# Mutating a minibinder against a Microvirga PilZ domain protein

The target is a PilZ domain-containing protein from Microvirga.

Target sequence: MIQGTTERRASRRFPTHLEGRISHADHPFVIDCVVRDLSETGVRIALSEPGEIPLEFDLEIPDQGASATVRLVWTNGTELGGMFV

Starting binder sequence: SEIIEKLKNASISEGADILDKWLKENGYSDLDLRVFAMLGDEFEDKEKFFEITRELNRRKAAQ

Modelled complex:
């Protein structure tokens, strides 16, 4: 395994397996998810269970202490794509 | 960028201090996910970047 070296190819965009939580102030439910792809402009998220997703929602990554508001762009029922607001 | 070069050369512990200071200087009380993505995209060693941000988060949770 290659460790801590810049000789490995730099990635301009990275896939992730970051456990996340989707919430909204007007909704009593938190939706568990996994962030699969992350960029400066948006996210691709795998949903842990089917459910209605608000057009704008809060996304939190508890292990990283990172959060943002996301606008829903598309969903197919098991994944969603969103852009940061 | 300057922040990326500083983090690249730091230990995990030093990197957490550097990142915390940088966030505060730029007006962030918490790590915005957009900022996380921006820095992570530019940082070559993604695993090291995750260790730095996790360490910072751990310190904040201990406060």
């Amino acid at each position: 395994m290659i460790q801590g070296t810049t000789e490995r190819r730099a990635s301009r965009r990275f896939p992730t397996h970051l456990e996340g939580r989707i919430s909204h102030a007007d909704h009593p439910f938190v939706i568990d998810c996994v962030v699969r792809d992350l960029s400066e402009t948006g996210v691709r998220i795998a949903l842990s269970e089917p459910g209605e997703i608000p057009l704008e929602f809060d996304l939190e990554i508890p292990d990283q202490g990172a959060s943002a508001t996301v606008r829903l762009v598309w969903t197919n029922g098991t994944e969603l794509g969103g852009m940061f607001v | 960028s300057e922040i990326i070069e500083k983090l690249k050369n730091a230990s995990i512990s030093e990197g957490a201090d550097i990142l915390d200071k940088w966030l505060k200087e730029n007006g962030y009380s918490d790590l915005d996910l957009r900022v996380f993505a921006m820095l992570g995209d530019e940082f070559e060693d993604k695993e090291k970047f995750f260790e730095i941000t996790r360490e910072l988060n751990r310190r904040k949770a201990a406060q």

All structures and binding changes here are computed predictions, not experimental observations.

## Step 1: glycine in place of Asp30

Problem: Describe the change in predicted affinity resulting from glycine in place of the binder's Asp30.

Solution: Predicted affinity rises. Neither residue makes a lasting contact with the target from this loop, so contacts do not explain the gain. Glycine may let the loop bend more comfortably. The variant becomes the parent, the best design so far, on which further mutations are made.

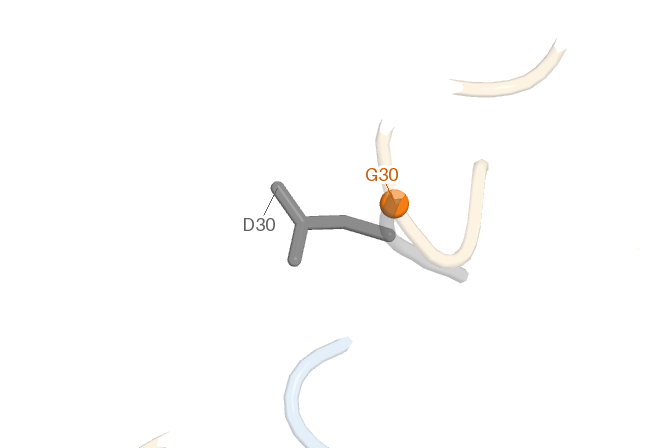
Glycine in place of Asp30, with old in gray and new in orange; target residues, blue in these close-ups, are too distant to appear. Only one of the repeated predictions is pictured each time, with dashes for its possible hydrogen bonds; the discussion ignores those that don't recur across predictions.

## Step 2: glutamate in place of Phe36

Problem: Does glutamate in place of the binder's Phe36 do anything to binding at all?

Solution: Yes, it greatly weakens predicted binding. From helix 3, phenylalanine rests against target Phe14, Leu38, Gln64 and Ala66, whereas glutamate keeps only Gln64. Binder Leu31 also loses its hold on target Ala66 and Ser67. A charged group probably suits this largely nonpolar patch poorly, and the parent stays.

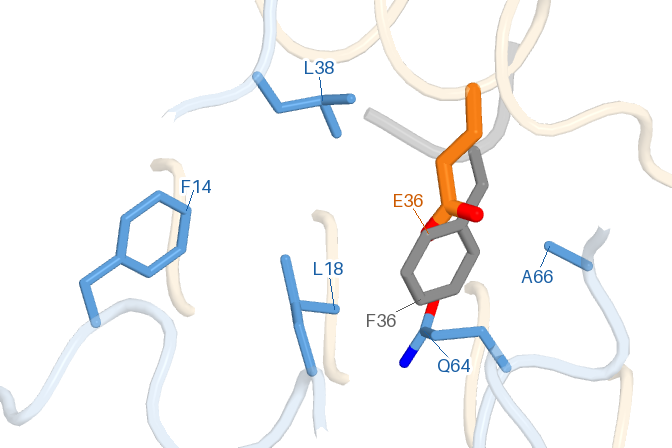
Glutamate in place of Phe36, with target Phe14, Leu18, Leu38, Gln64 and Ala66.

## Step 3: isoleucine in place of Leu31

Problem: Does isoleucine in place of the binder's Leu31 improve binding, or is it a liability?

Solution: It is a predicted liability, so leucine stays. Both loop residues touch target Ala66 and form a backbone hydrogen bond with target Ser67. The contacts leave the loss unexplained, though isoleucine's branch near the backbone may fit the loop less well.

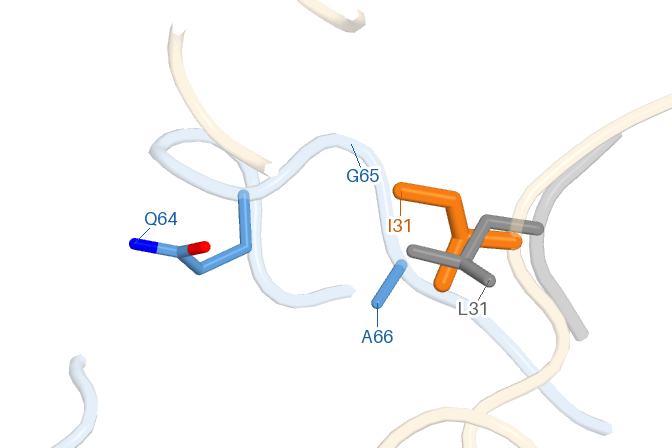
Isoleucine in place of Leu31, with target Gln64, Gly65 and Ala66.

## Step 4: proline in place of Phe36

Problem: Does the variant with proline in place of Phe36 bind the target more tightly than the parent does?

Solution: No, it is expected to bind far less tightly, and it is dropped. No reliable bound arrangement emerges. Proline removes the ring that covered target Phe14, Leu38, Gln64 and Ala66, and its lack of a backbone NH may also disrupt helix 3.

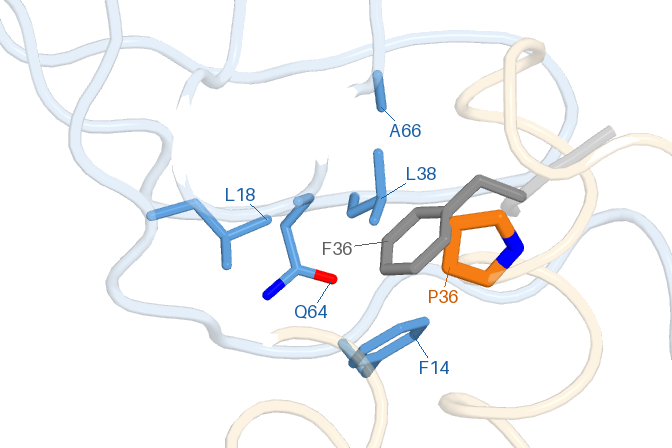
Proline in place of Phe36, with target Phe14, Leu18, Leu38, Gln64 and Ala66.

## Step 5: lysine in place of Asp32, isoleucine in place of Leu33, alanine in place of Asn57

Problem: Describe the change in predicted affinity resulting from these three binder mutations.

Solution: Predicted affinity holds about steady, and the parent stays. Loop position 32 only grazes the target with either charge. Ile33 keeps leucine's nonpolar seat among target Leu38, Leu59, Ile61, Ala66 and Phe84, along with the backbone hydrogen bond to Ser67. In helix 4, Ala57 gives up hydrogen bonds to the backbone of target Pro62 and Asp63. Each change may be tolerated, or their effects may cancel.

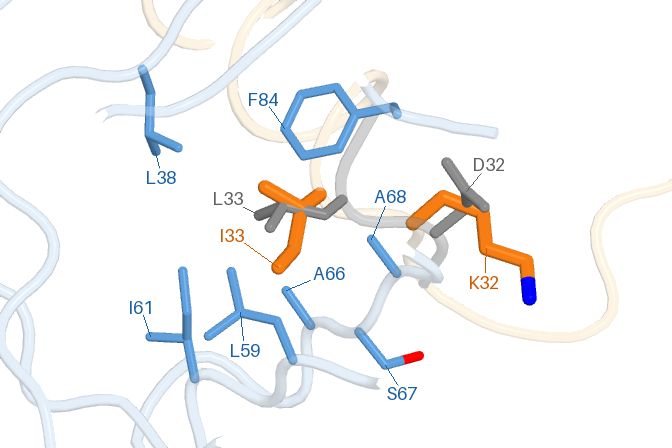
Isoleucine in place of Leu33 and lysine in place of Asp32, with target Leu38, Leu59, Ile61, Ser67 and Phe84.

## Step 6: tyrosine in place of Leu31, phenylalanine in place of Arg34, leucine in place of Asn57

Problem: Do these three binder mutations do anything to binding at all?

Solution: Yes, they sharply weaken predicted binding and are discarded. In the parent, Leu31 meets target Ala66 and Ser67, Arg34 lies against target Glu40 and Phe84, and Asn57 bonds to target Pro62 and Asp63. The variant cannot be placed with confidence. The new rings may be hard to accommodate, but no single mutation can be blamed.

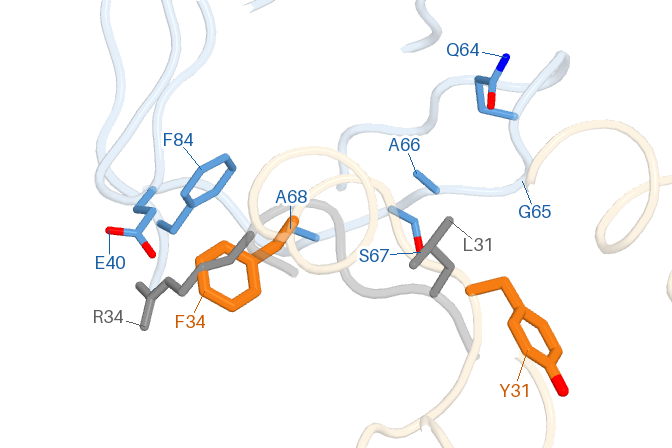
Phenylalanine in place of Arg34 and tyrosine in place of Leu31, overlaid on the parent's pose near target Glu40, Ala66, Ser67 and Phe84.

## Step 7: methionine in place of Phe36

Problem: Does methionine in place of the binder's Phe36 improve binding, or is it a liability?

Solution: It is a liability in the prediction, though milder than glutamate or proline, and phenylalanine stays. Methionine touches only target Gln64, losing Phe14, Leu38 and Ala66, and binder Leu31 again slips off target Ala66 and Ser67. Being nonpolar seems insufficient here: the broad, rigid ring probably matters too.

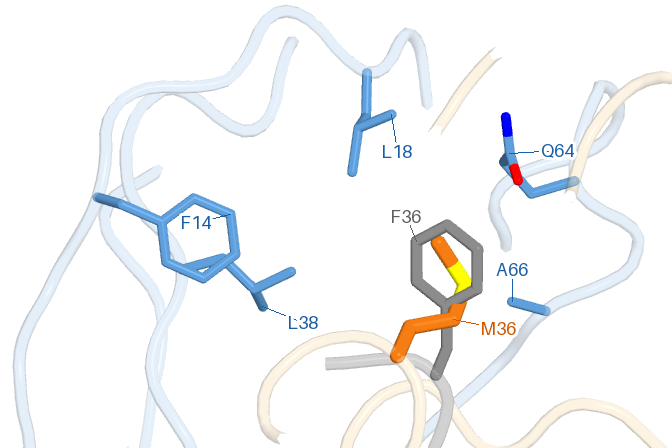
Methionine in place of Phe36, with target Phe14, Leu18, Leu38, Gln64 and Ala66.

## Step 8: serine in place of Asp41, serine in place of Thr53, alanine in place of Asn57

Problem: Does the variant with these three mutations bind the target more tightly than the parent does?

Solution: Yes, it is predicted to bind more tightly and becomes the parent. Ser41, in helix 3, settles against target Arg12 and removes a negative charge that lay near target Glu40 in the starting design, possibly easing repulsion. Ser53, in helix 4, keeps threonine's hydrogen bond to target Gln64, while Ala57 forfeits asparagine's bonds. Binder Lys46 and Phe50 pick up target Phe14 and Leu18, respectively. The credit belongs to the set.

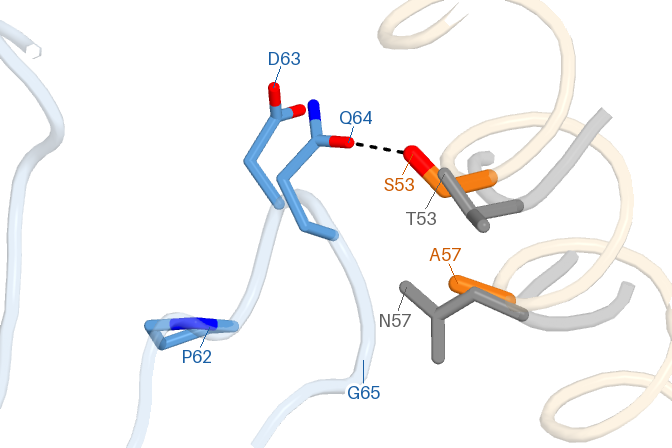
Alanine in place of Asn57 and serine in place of Thr53, with target Pro62, Asp63, Gln64 and Gly65.

## Step 9: aspartate in place of Leu31, valine in place of Ala37, alanine in place of Ser41

Problem: Describe the change in predicted affinity resulting from these three binder mutations.

Solution: Predicted affinity falls steeply, and none is kept. Asp31 retains the backbone bond to target Ser67 but loses Ala66. Val37 adds target Phe84 to alanine's contacts with Leu38 and Ser39, while Ala41 only brushes target Arg12. Binder Leu33 and Phe36 both lose nonpolar contacts, so the bulkier valine or the charged loop may be unseating helix 3.

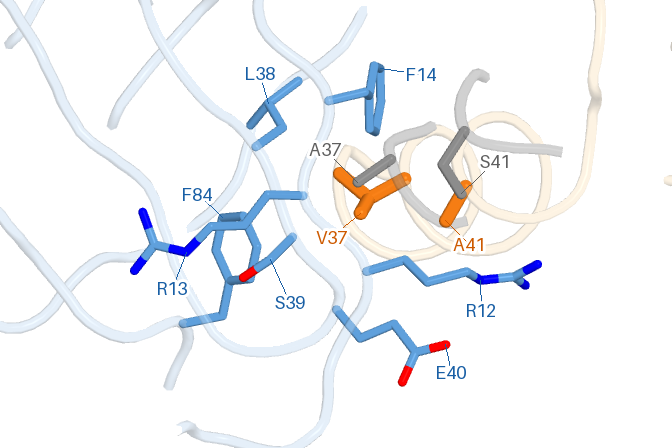
Valine in place of Ala37 and alanine in place of Ser41, with target Arg12, Phe14, Leu38, Ser39 and Phe84.

## Step 10: leucine in place of Asp32, glutamine in place of Arg34, tryptophan in place of Arg54

Problem: Do these three binder mutations do anything to binding at all?

Solution: Yes, modelled binding becomes much weaker, and the parent stays. No trustworthy complex is found. The parent's Asp32 hardly meets the target, its Arg34 touches target Phe84 and bonds to the Val85 backbone, and its Arg54 forms a salt bridge with target Asp63. Tryptophan cannot replace that charge pair, one possible cause among several.

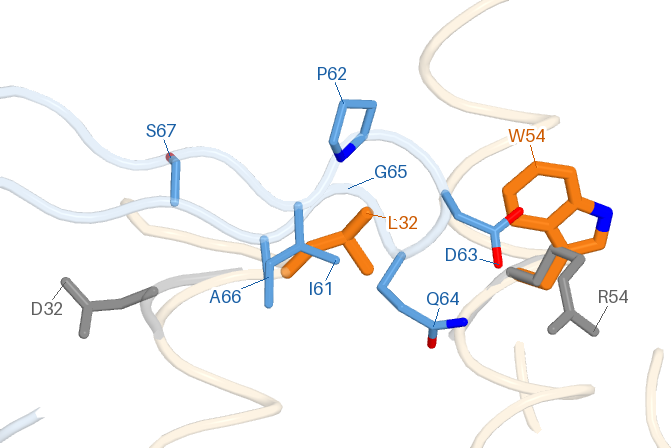
Tryptophan in place of Arg54 and leucine in place of Asp32, overlaid on the parent's pose near target Asp63, Gln64 and Ser67.

## Step 11: alanine in place of Gly40, methionine in place of Phe43, isoleucine in place of Arg59

Problem: Do these three binder mutations improve binding, or are they a liability?

Solution: They improve predicted binding, and all pass into the new parent. Ala40 sets a methyl group against target Phe14, which glycine scarcely reached, and alanine generally stabilizes helices. Positions 43, in a loop, and 59, in helix 4, make no lasting target contact before or after. Alanine offers the most visible explanation, but it is not tested alone.

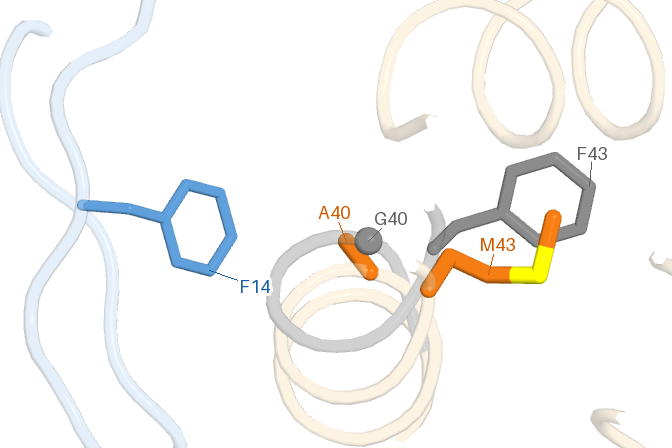
Alanine in place of Gly40 and methionine in place of Phe43, with target Phe14.

## Step 12: serine in place of Leu31, serine in place of Arg34, leucine in place of Ala40

Problem: Does the variant with these three mutations bind the target more tightly than the parent does?

Solution: No, its computed binding is far looser, and it is set aside. Ser31 loses target Ala66 and the backbone bond to Ser67. Ser34 still touches target Phe84 but loses the hydrogen bond to it and the contact with Glu40. Leu40, like alanine, meets target Phe14. Shortening two interface side chains plausibly costs more than leucine can repay.

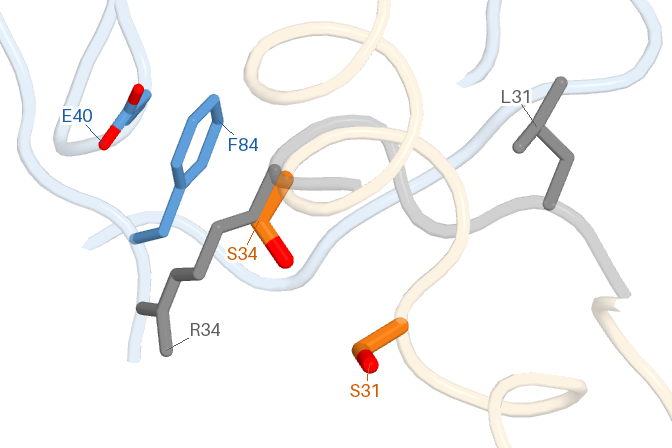
Serine in place of both Leu31 and Arg34, with the parent overlaid on the new pose near target Glu40 and Phe84.

## Step 13: glutamate in place of Phe36, leucine in place of Ala37, serine in place of Arg54

Problem: Describe the change in predicted affinity resulting from these three binder mutations.

Solution: Predicted affinity drops a long way, so the parent stays. Glu36 keeps only target Gln64, abandoning Leu18, Leu38 and Ala66. Leu37 trades target Ser39 for Phe84, and Ser54 gains a hydrogen bond to the backbone of target Asp63. Glutamate alone is very costly in step 2, making it the likeliest cause.

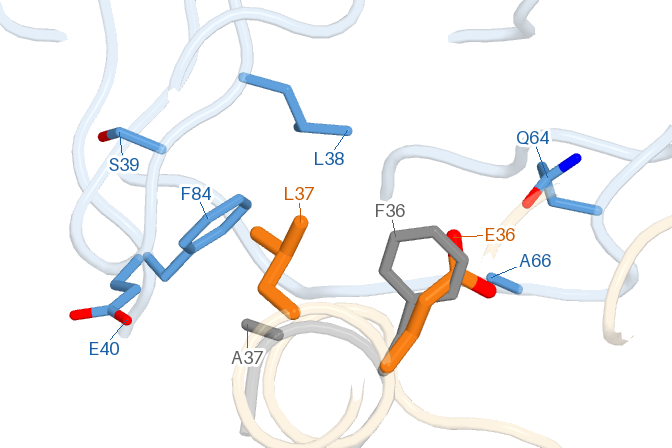
Leucine in place of Ala37 and glutamate in place of Phe36, with the parent overlaid on the new pose near target Leu38, Ser39, Gln64 and Phe84.

## Step 14: glutamine in place of Arg34

Problem: Does glutamine in place of the binder's Arg34 do anything to binding at all?

Solution: Not really; it is predicted to be neutral, and arginine stays. Glutamine still lies against target Phe84, and its hydrogen bond goes to the backbone of target Glu40 instead of Phe84. A positive charge therefore seems dispensable, and step 10's loss probably involves its other mutations.

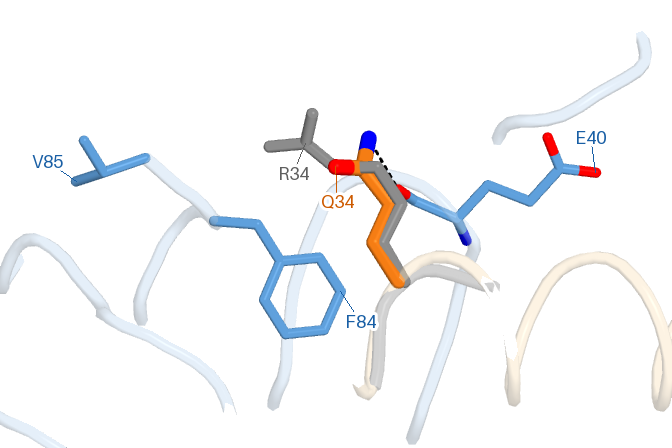
Glutamine in place of Arg34, with target Glu40, Phe84 and Val85.

## Step 15: threonine in place of Ser41

Problem: Does threonine in place of the binder's Ser41 improve binding, or is it a liability?

Solution: Neither; predicted binding is about the same, and serine stays. Serine rests on target Phe14 in this parent, while threonine only skims Phe14 and Arg12. Either small, uncharged side chain appears acceptable.

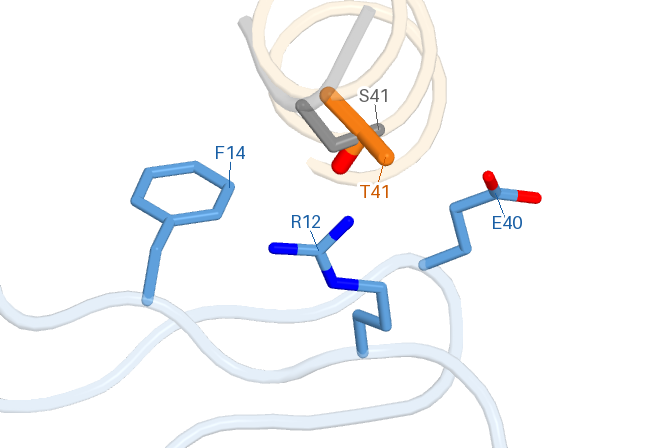
Threonine in place of Ser41, with target Arg12, Phe14 and Glu40.

## Step 16: proline in place of Leu31, glutamate in place of Arg34, valine in place of Ala40

Problem: Does the variant with these three mutations bind the target more tightly than the parent does?

Solution: No, it is predicted to bind much less tightly and is not kept. Pro31 retains leucine's contacts and adds target Gly65, and Val40 still meets target Phe14. Glu34 touches target Phe84 but loses arginine's hydrogen bond and its contact with target Glu40, perhaps through repulsion. Binder Phe36 also leaves target Leu18 and Leu38. The individual effects cannot be separated.

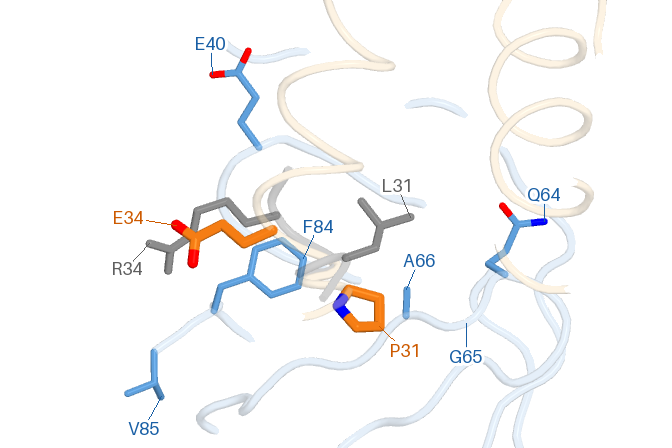
Proline in place of Leu31 and glutamate in place of Arg34, with target Glu40, Gly65, Ala66 and Phe84.

## The resulting design

The best design comes from step 11 and carries Gly30, Ala40, Ser41, Met43, Ser53, Ala57 and Ile59. Its interface is confidently modelled, and its predicted binding is far stronger than the starting design's.

Final binder sequence: SEIIEKLKNASISEGADILDKWLKENGYSGLDLRVFAMLASEMEDKEKFFEISRELARIKAAQ

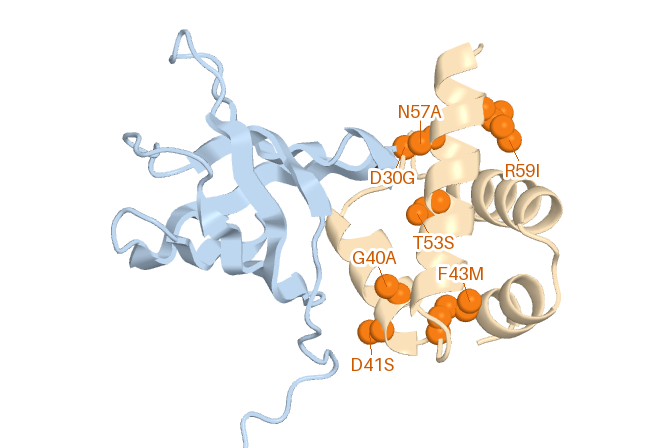
The final complex, with the target pale blue, the binder pale orange and side chains that differ from the start as orange spheres.

## What this target wants from a binder

The predictions favor a nonpolar anchor on helix 3. Binder position 33 suits leucine, or probably isoleucine, against target Leu38, Leu59, Ile61 and Phe84. Position 36 calls for phenylalanine over target Leu18, Leu38, Gln64 and Ala66. Leucine is preferred at 31, and the backbones of both 31 and 33 hydrogen-bond to target Ser67.

Around this anchor, the predictions favor arginine or glutamine at 34, alanine at 37 and 40, serine or threonine at 41, and glycine in the loop at 30. Position 53 offers a hydroxyl to target Gln64, while alanine suffices at 57.

They argue against glutamate, proline or methionine at 36 and isoleucine at 31. Other replacements at 31, glutamate at 34 and side chains larger than alanine at 37 or 40 also look risky, although that evidence comes only from combined mutations.